The target is a bacterial PBP domain-containing protein.

Target sequence: MPISKRKLPIRLTVILASMVFHWAGVNSAFADDEQEGLVAIVAHLATPVNDLSINQLRQIFLAEQQFWNDKSRITILIRAPTAFERTLVLNQIYRMSEQQFRQYWIGKLFRAEVSGGPKIVFSSEMALELITAIPGSITFMPVSAVNDSVKLVSIDGKLPGDPEYPL

Starting nanobody, numbered sequentially along the chain: QVQLQESGGGLVQAGGSLRLSCAASGSTSNIYTMGWYRQAPGKLRELVAAINSSGSAKYADSVKGRFTISRDNAKNTVYLQMNSLKAEDTAVYYCNALVRRDNRLSSYWGQGTQVTVSS

All structures and binding outcomes described here are computational predictions, not experimental measurements.

## Mutant 1: R100L + R104V

With R100L + R104V in the binder's CDR3, the modelled interaction gets much weaker. In the starting design, R100 rests against target L159, and R104 lies against target L45 and D148. The mutant cannot be placed reliably on the target, so there are no new contacts to compare. Arginine offers a long aliphatic stem as well as a charge, and the shorter replacements may lack the necessary reach, although neither swap can be blamed alone. The starting sequence remains the working design.

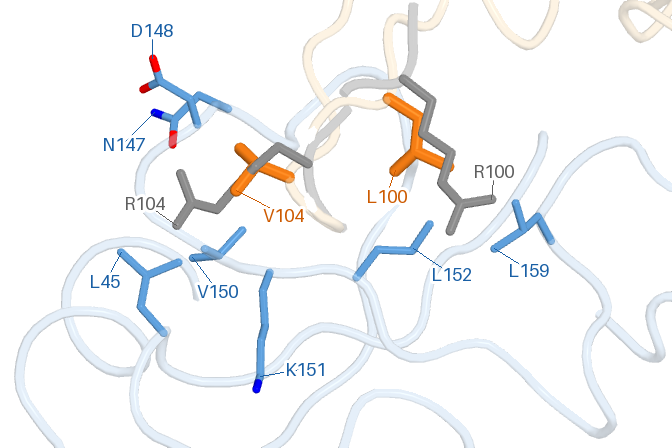
R100L + R104V near target L45, D148 and L159, with old side chains in gray, new ones in orange and target residues in blue. Dashes in these pictures mark polar contacts in a single prediction; some don't hold up in repeat predictions, and the text doesn't count them.

## Mutant 2: Y32S

The CDR1 swap Y32S is predicted to be harmful. Tyrosine lies against target L159 and forms a hydrogen bond to its backbone, whereas serine makes no lasting contact. The binder shifts, bringing its framework W109 against target S144. Serine still has a hydroxyl, but it probably cannot span the gap or replace the ring's surface. Y32 stays.

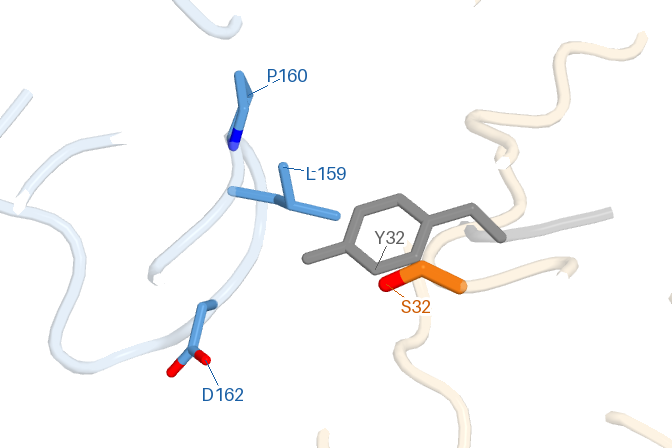
Y32S beside target L159, P160 and D162.

## Mutant 3: L98V

L98V, in CDR3, is favored by the calculation. Both leucine and valine sit against target V143, but the binder settles differently with the shorter side chain. Its R45 now meets target F30 and hydrogen-bonds to that residue's backbone, and its W109 reaches target S144. Binder Y32 loses its bond to the backbone of target L159. Trimming the side chain may allow a better overall fit while preserving the hydrophobic contact. L98V enters the working design.

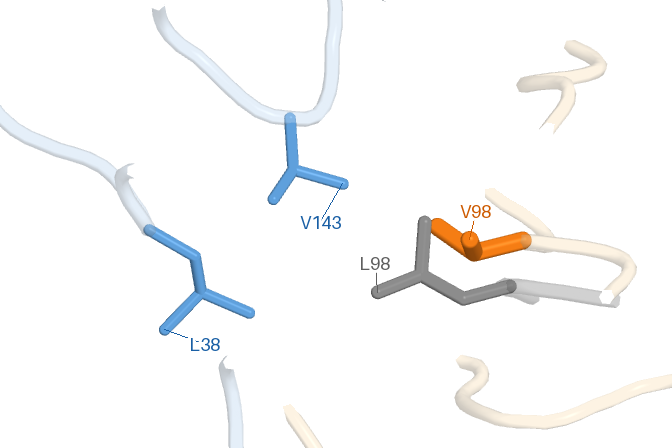
L98V with target L38 and V143.

## Mutant 4: N103Q

The CDR3 swap N103Q leaves the modelled interaction essentially unchanged. Asparagine touches and hydrogen-bonds to target N50, while its main chain pairs with that of target L152. Glutamine keeps the pairing and the contact with N50, and forms hydrogen bonds to the backbones of both target residues. The longer amide seems to exchange one polar arrangement for another of similar value, and the working design keeps N103.

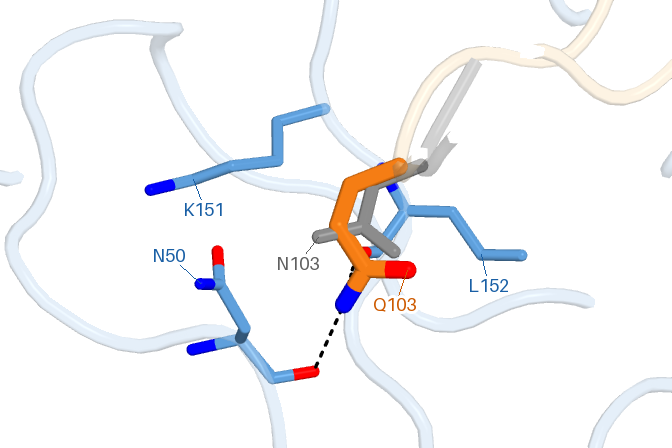
N103Q next to target N50, K151 and L152.

## Mutant 5: T33L

With T33L in CDR1, the modelled interaction gets stronger. Threonine has no consistent partner, while leucine grazes target L38, V143, P160 and G161. Binder K58 also comes to rest on target G161, although binder R45 gives up its contacts with target F30 and its hydrogen bond to target S144. A larger nonpolar side chain plausibly fills spare room over this mostly hydrophobic patch, where several light contacts can add up. T33L is carried forward alongside L98V.

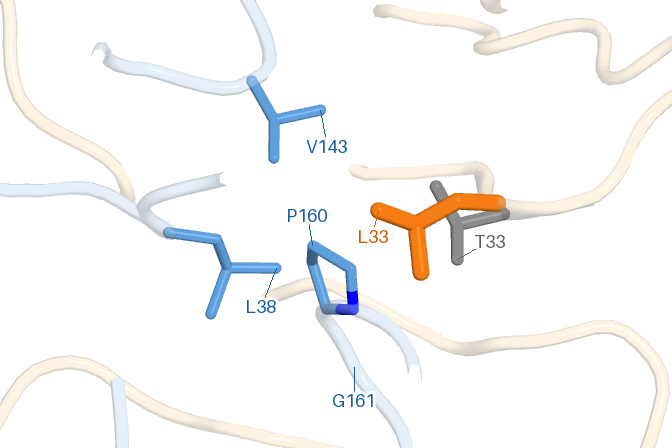
T33L among target L38, V143, P160 and G161.

## Mutant 6: N103Q

N103Q, now made in the design that carries L33, is predicted to be harmless but brings no gain. Glutamine retains the contact with target N50 and the main-chain pairing with target L152, but loses asparagine's hydrogen bond to N50. That bond therefore appears to contribute little. The swap is not adopted.

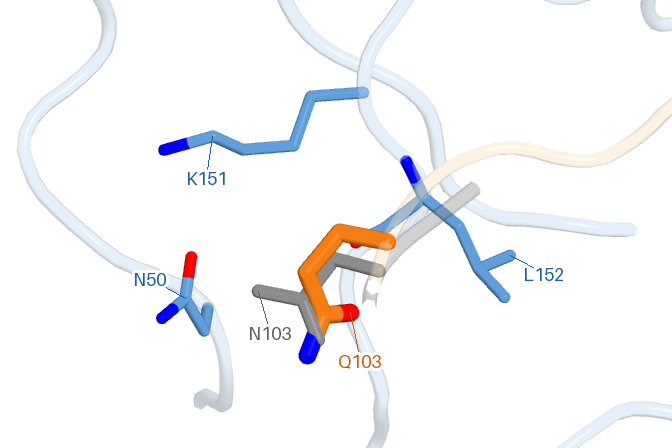
N103Q in the L33 background, with target N50, K151 and L152.

## Mutant 7: L105I + S106R

The paired CDR3 swaps L105I + S106R are predicted to be advantageous. Like leucine, I105 nestles against target V146 and L152 and shares a main-chain hydrogen bond with target D148. Next door, S106 only brushes target V146 and D148, whereas R106 forms a salt bridge with D148. Binder Y37 loses contact with target S144. The charge pair is the most visible change, but β-branched isoleucine could also steady the extended backbone, so the gain cannot be assigned to either alone. Both swaps join the working design.

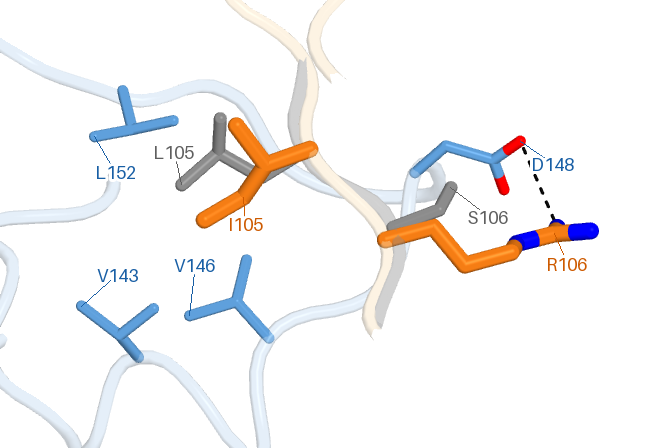
L105I + S106R alongside target V143, V146, D148 and L152.

## Mutant 8: R106N

R106N is neither favored nor disfavored by the calculation. The salt bridge to target D148 disappears, but asparagine lies against the same residue and hydrogen-bonds to both its side chain and its backbone. Elsewhere, binder N52 loses its bond to target D162. Neutral hydrogen bonding can apparently serve about as well as a charge pair here. R106 is retained.

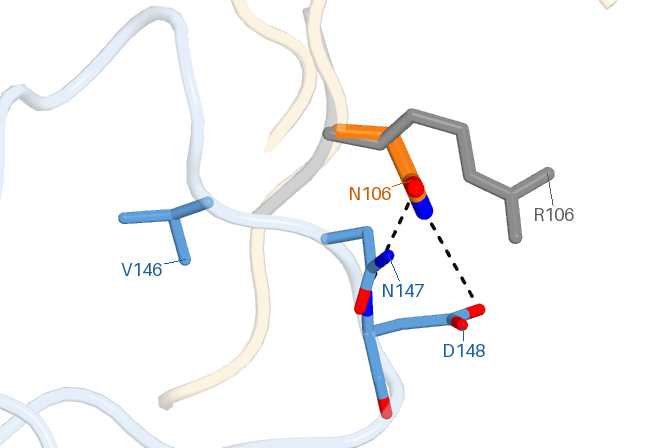
R106N near target V146, N147 and D148.

## Mutant 9: A50K

A50K, in CDR2, is predicted to be severely damaging. Alanine makes only glancing contact with target L38, and with lysine the calculation finds no dependable binding arrangement. A likely reason is that a long, charged side chain cannot be accommodated beside this nonpolar residue. A position with little contact may still matter because it leaves room for the partner. The working design keeps A50.

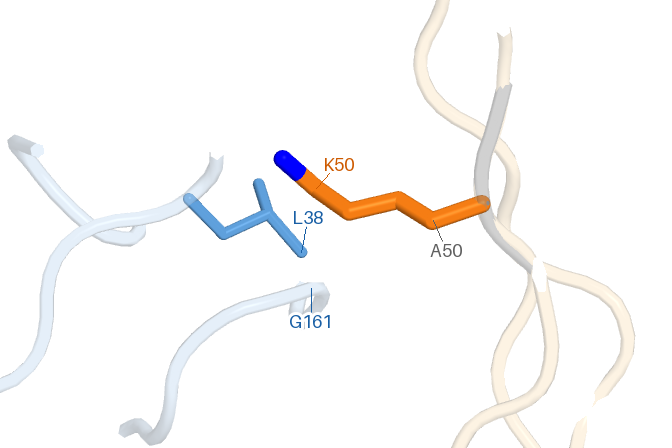
A50K superimposed on the earlier design's pose, with target L38 and G161.

## Mutant 10: Y32E + S107A

Combining Y32E + S107A, in CDR1 and CDR3, makes the modelled interaction far weaker. In the working design, Y32 hydrogen-bonds to the backbone of target P160; glutamate merely skims target L159. A107 replaces serine's light contacts with a firmer one to target S144 and a main-chain bond to target V146. The binder shifts, and its N52 and K58 lose their hold on target G161. Putting a charge in place of the ring near a nonpolar stretch is a plausible cause, though the swaps are not separated. Neither is kept.

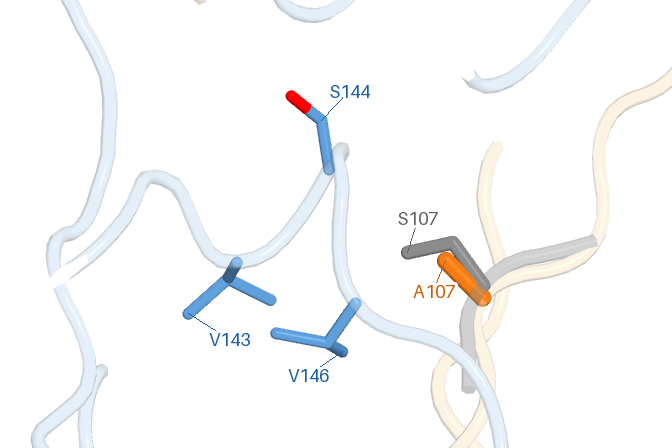
S107A with target V143, S144 and V146, the old binder overlaid on the new pose.

## Mutant 11: N103T

The swap N103T is predicted to be tolerated, with no clear benefit. Asparagine's hydrogen bond to target N50 and its contact with target K151 give way to simple packing against N50. The main-chain bond to target L152 persists, as it does with glutamine, which suggests that the backbone matters more here than the side chain. The working design is unchanged.

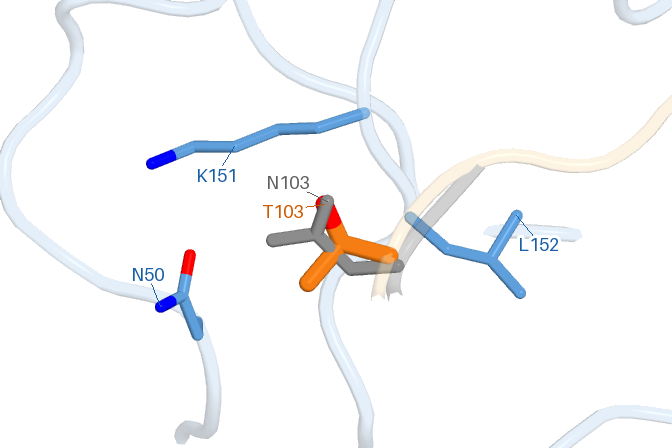
N103T beside target N50, K151 and L152.

## Mutant 12: R106K + S107V

After R106K + S107V in CDR3, the modelled interaction is about as strong as before. Lysine preserves the positive charge but finds no steady partner, so the salt bridge to target D148 is lost. Valine sits more firmly against target S144 than serine does, and binder Y37 regains contact there. Either the added packing offsets the loss or the salt bridge is worth little. The pair is not carried forward.

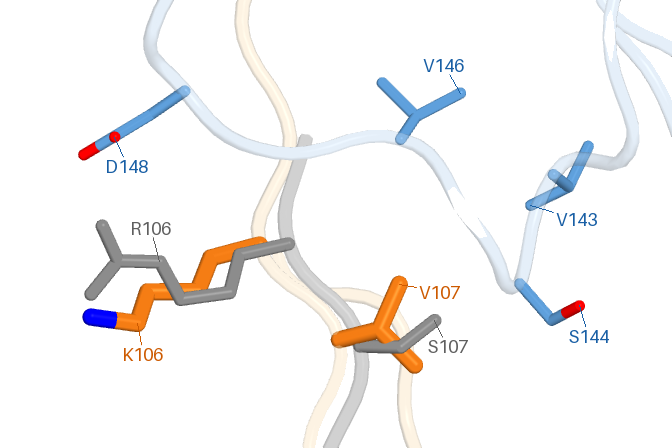
R106K + S107V with target V143, S144, V146 and D148.

## Mutant 13: L33N + R100Y

L33N + R100Y, in CDR1 and CDR3, is disfavored by the calculation. The immediate contacts do not explain why: N33 grazes target L38, P160 and G161 as leucine does, and Y100 takes arginine's place against target L159. Among the changes elsewhere, binder N52 and K58 lose their contacts with target G161, while binder Y32 gains a bond to target D162. An amide over a nonpolar patch may be costly to desolvate, but the tyrosine could also be responsible. L33 and R100 stay.

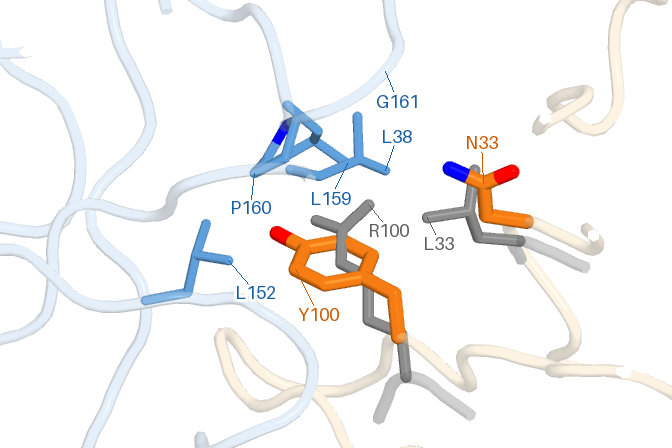
L33N + R100Y near target L38, L159, P160 and G161.

## Mutant 14: Y32L + N52A

Together, Y32L + N52A in CDR1 and CDR2 are predicted to be very harmful. Leucine lies against target L159 but cannot reproduce tyrosine's hydrogen bond to the backbone of target P160. Alanine forfeits asparagine's bonds to target D162 and the backbone of target G161. Binder R100 also leaves target L159. New packing, including binder L33 against target P160, apparently cannot make up for the lost polar network, though each swap's share is unknown. Both are discarded.

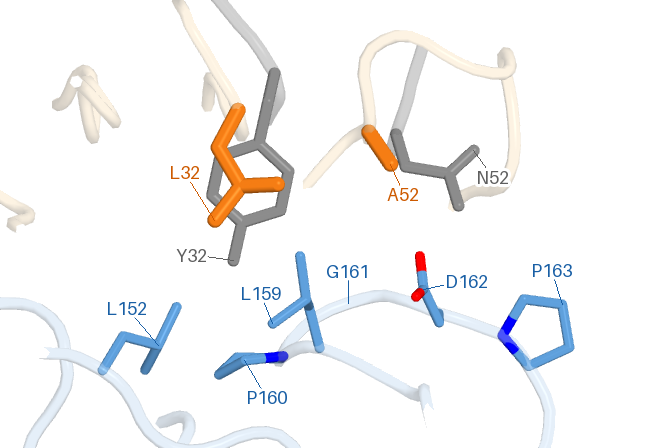
Y32L + N52A along the target stretch from L159 to P163.

## Mutant 15: L33M + S56N

L33M + S56N, in CDR1 and CDR2, makes little difference to the modelled interaction. Methionine settles against target L38, where leucine makes only light contact, and N56 rests on target P163 just as serine does. Binder Y32 gains a hydrogen bond to target D162. The result is consistent with position 33 accepting more than one nonpolar shape. The working design stays as it is.

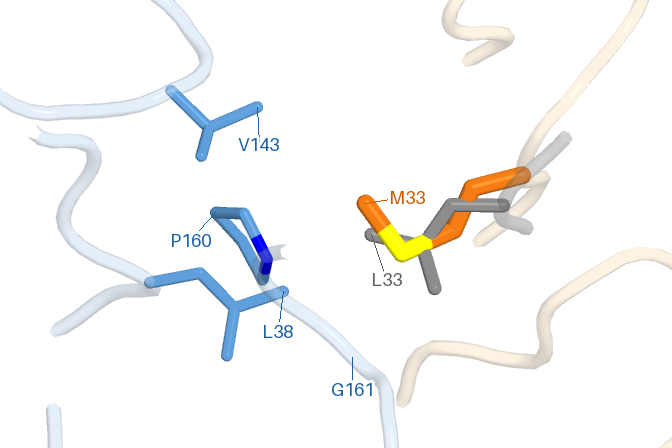
L33M among target L38, V143, P160 and G161.

## Mutant 16: S56Y

For S56Y in CDR2, the predicted effect is neutral. The ring keeps serine's contact with target P163 and extends to target D162, whose hydrogen bond passes from binder N52 to binder Y32. Binder K58 moves from target G161 to target L38 and the backbone of L167. There seems to be room for bulk at this position, with gains and losses roughly cancelling. S56 is retained.

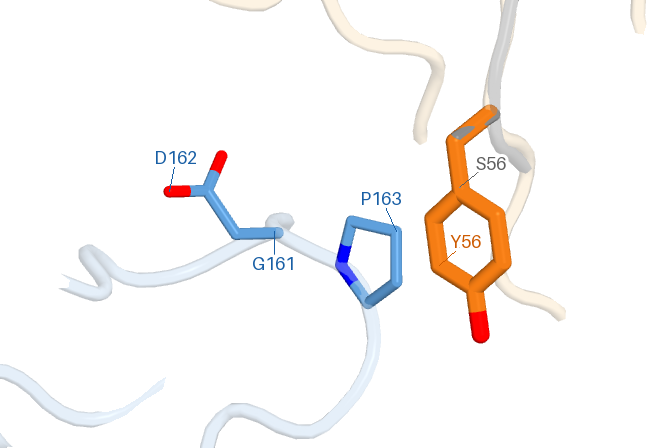
S56Y with target G161, D162 and P163, the old binder overlaid on the new pose.

## Mutant 17: K58V

The CDR2 swap K58V is predicted to be tolerated, without improving on the working design. Lysine lies against target G161, whereas valine meets target L38, and binder Y37 picks up contact with target S144. One packing contact appears to stand in for another, with no evident need for the positive charge. The swap is not adopted.

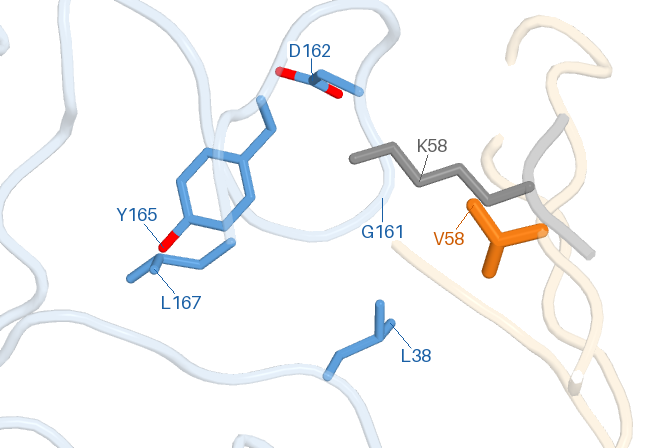
K58V near target L38, G161, Y165 and L167.

## What the target wants from a binder

The best design overall carries T33L + L98V + L105I + S106R. Its modelled interaction is much stronger than that of the starting nanobody, and its interface is predicted with confidence.

Final sequence: QVQLQESGGGLVQAGGSLRLSCAASGSTSNIYLMGWYRQAPGKLRELVAAINSSGSAKYADSVKGRFTISRDNAKNTVYLQMNSLKAEDTAVYYCNAVVRRDNRIRSYWGQGTQVTVSS

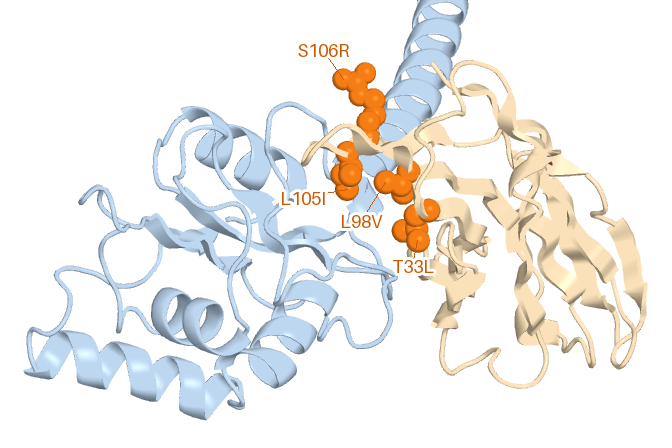
The whole final complex, with the target in pale blue, the binder in pale orange and the side chains that differ from the start as orange spheres.

The predictions favor a binder that pairs its backbone with the target's loops and fits nonpolar side chains around those pairings. In the framework, R45 and L47 make main-chain bonds to target Q35 and E36, and R45 forms a salt bridge with target E34, although no mutant tests these positions. In CDR3, N103 and I105 pair with the backbone of target L152 and D148.

The clearest predicted preferences are for a compact hydrophobic residue at binder position 98, against target V143, and a larger one at position 33, near target L38. Binder I105 and R106 are favored as a pair, with the isoleucine against target V146 and L152, though asparagine serves as well as arginine opposite target D148. The calculations also support keeping binder Y32 and N52, which hydrogen-bond to the target loop from P160 to D162, and the long side chains of binder R100 and R104. For N52 and these arginines, the evidence comes only from combined swaps.

Binder positions 56, 58 and 103 accept the alternatives tried, with no predicted gain. The changes to avoid, by these predictions, are replacing the tyrosine at 32, putting a long charged residue in place of the alanine at 50, and shortening both 100 and 104 to aliphatic side chains.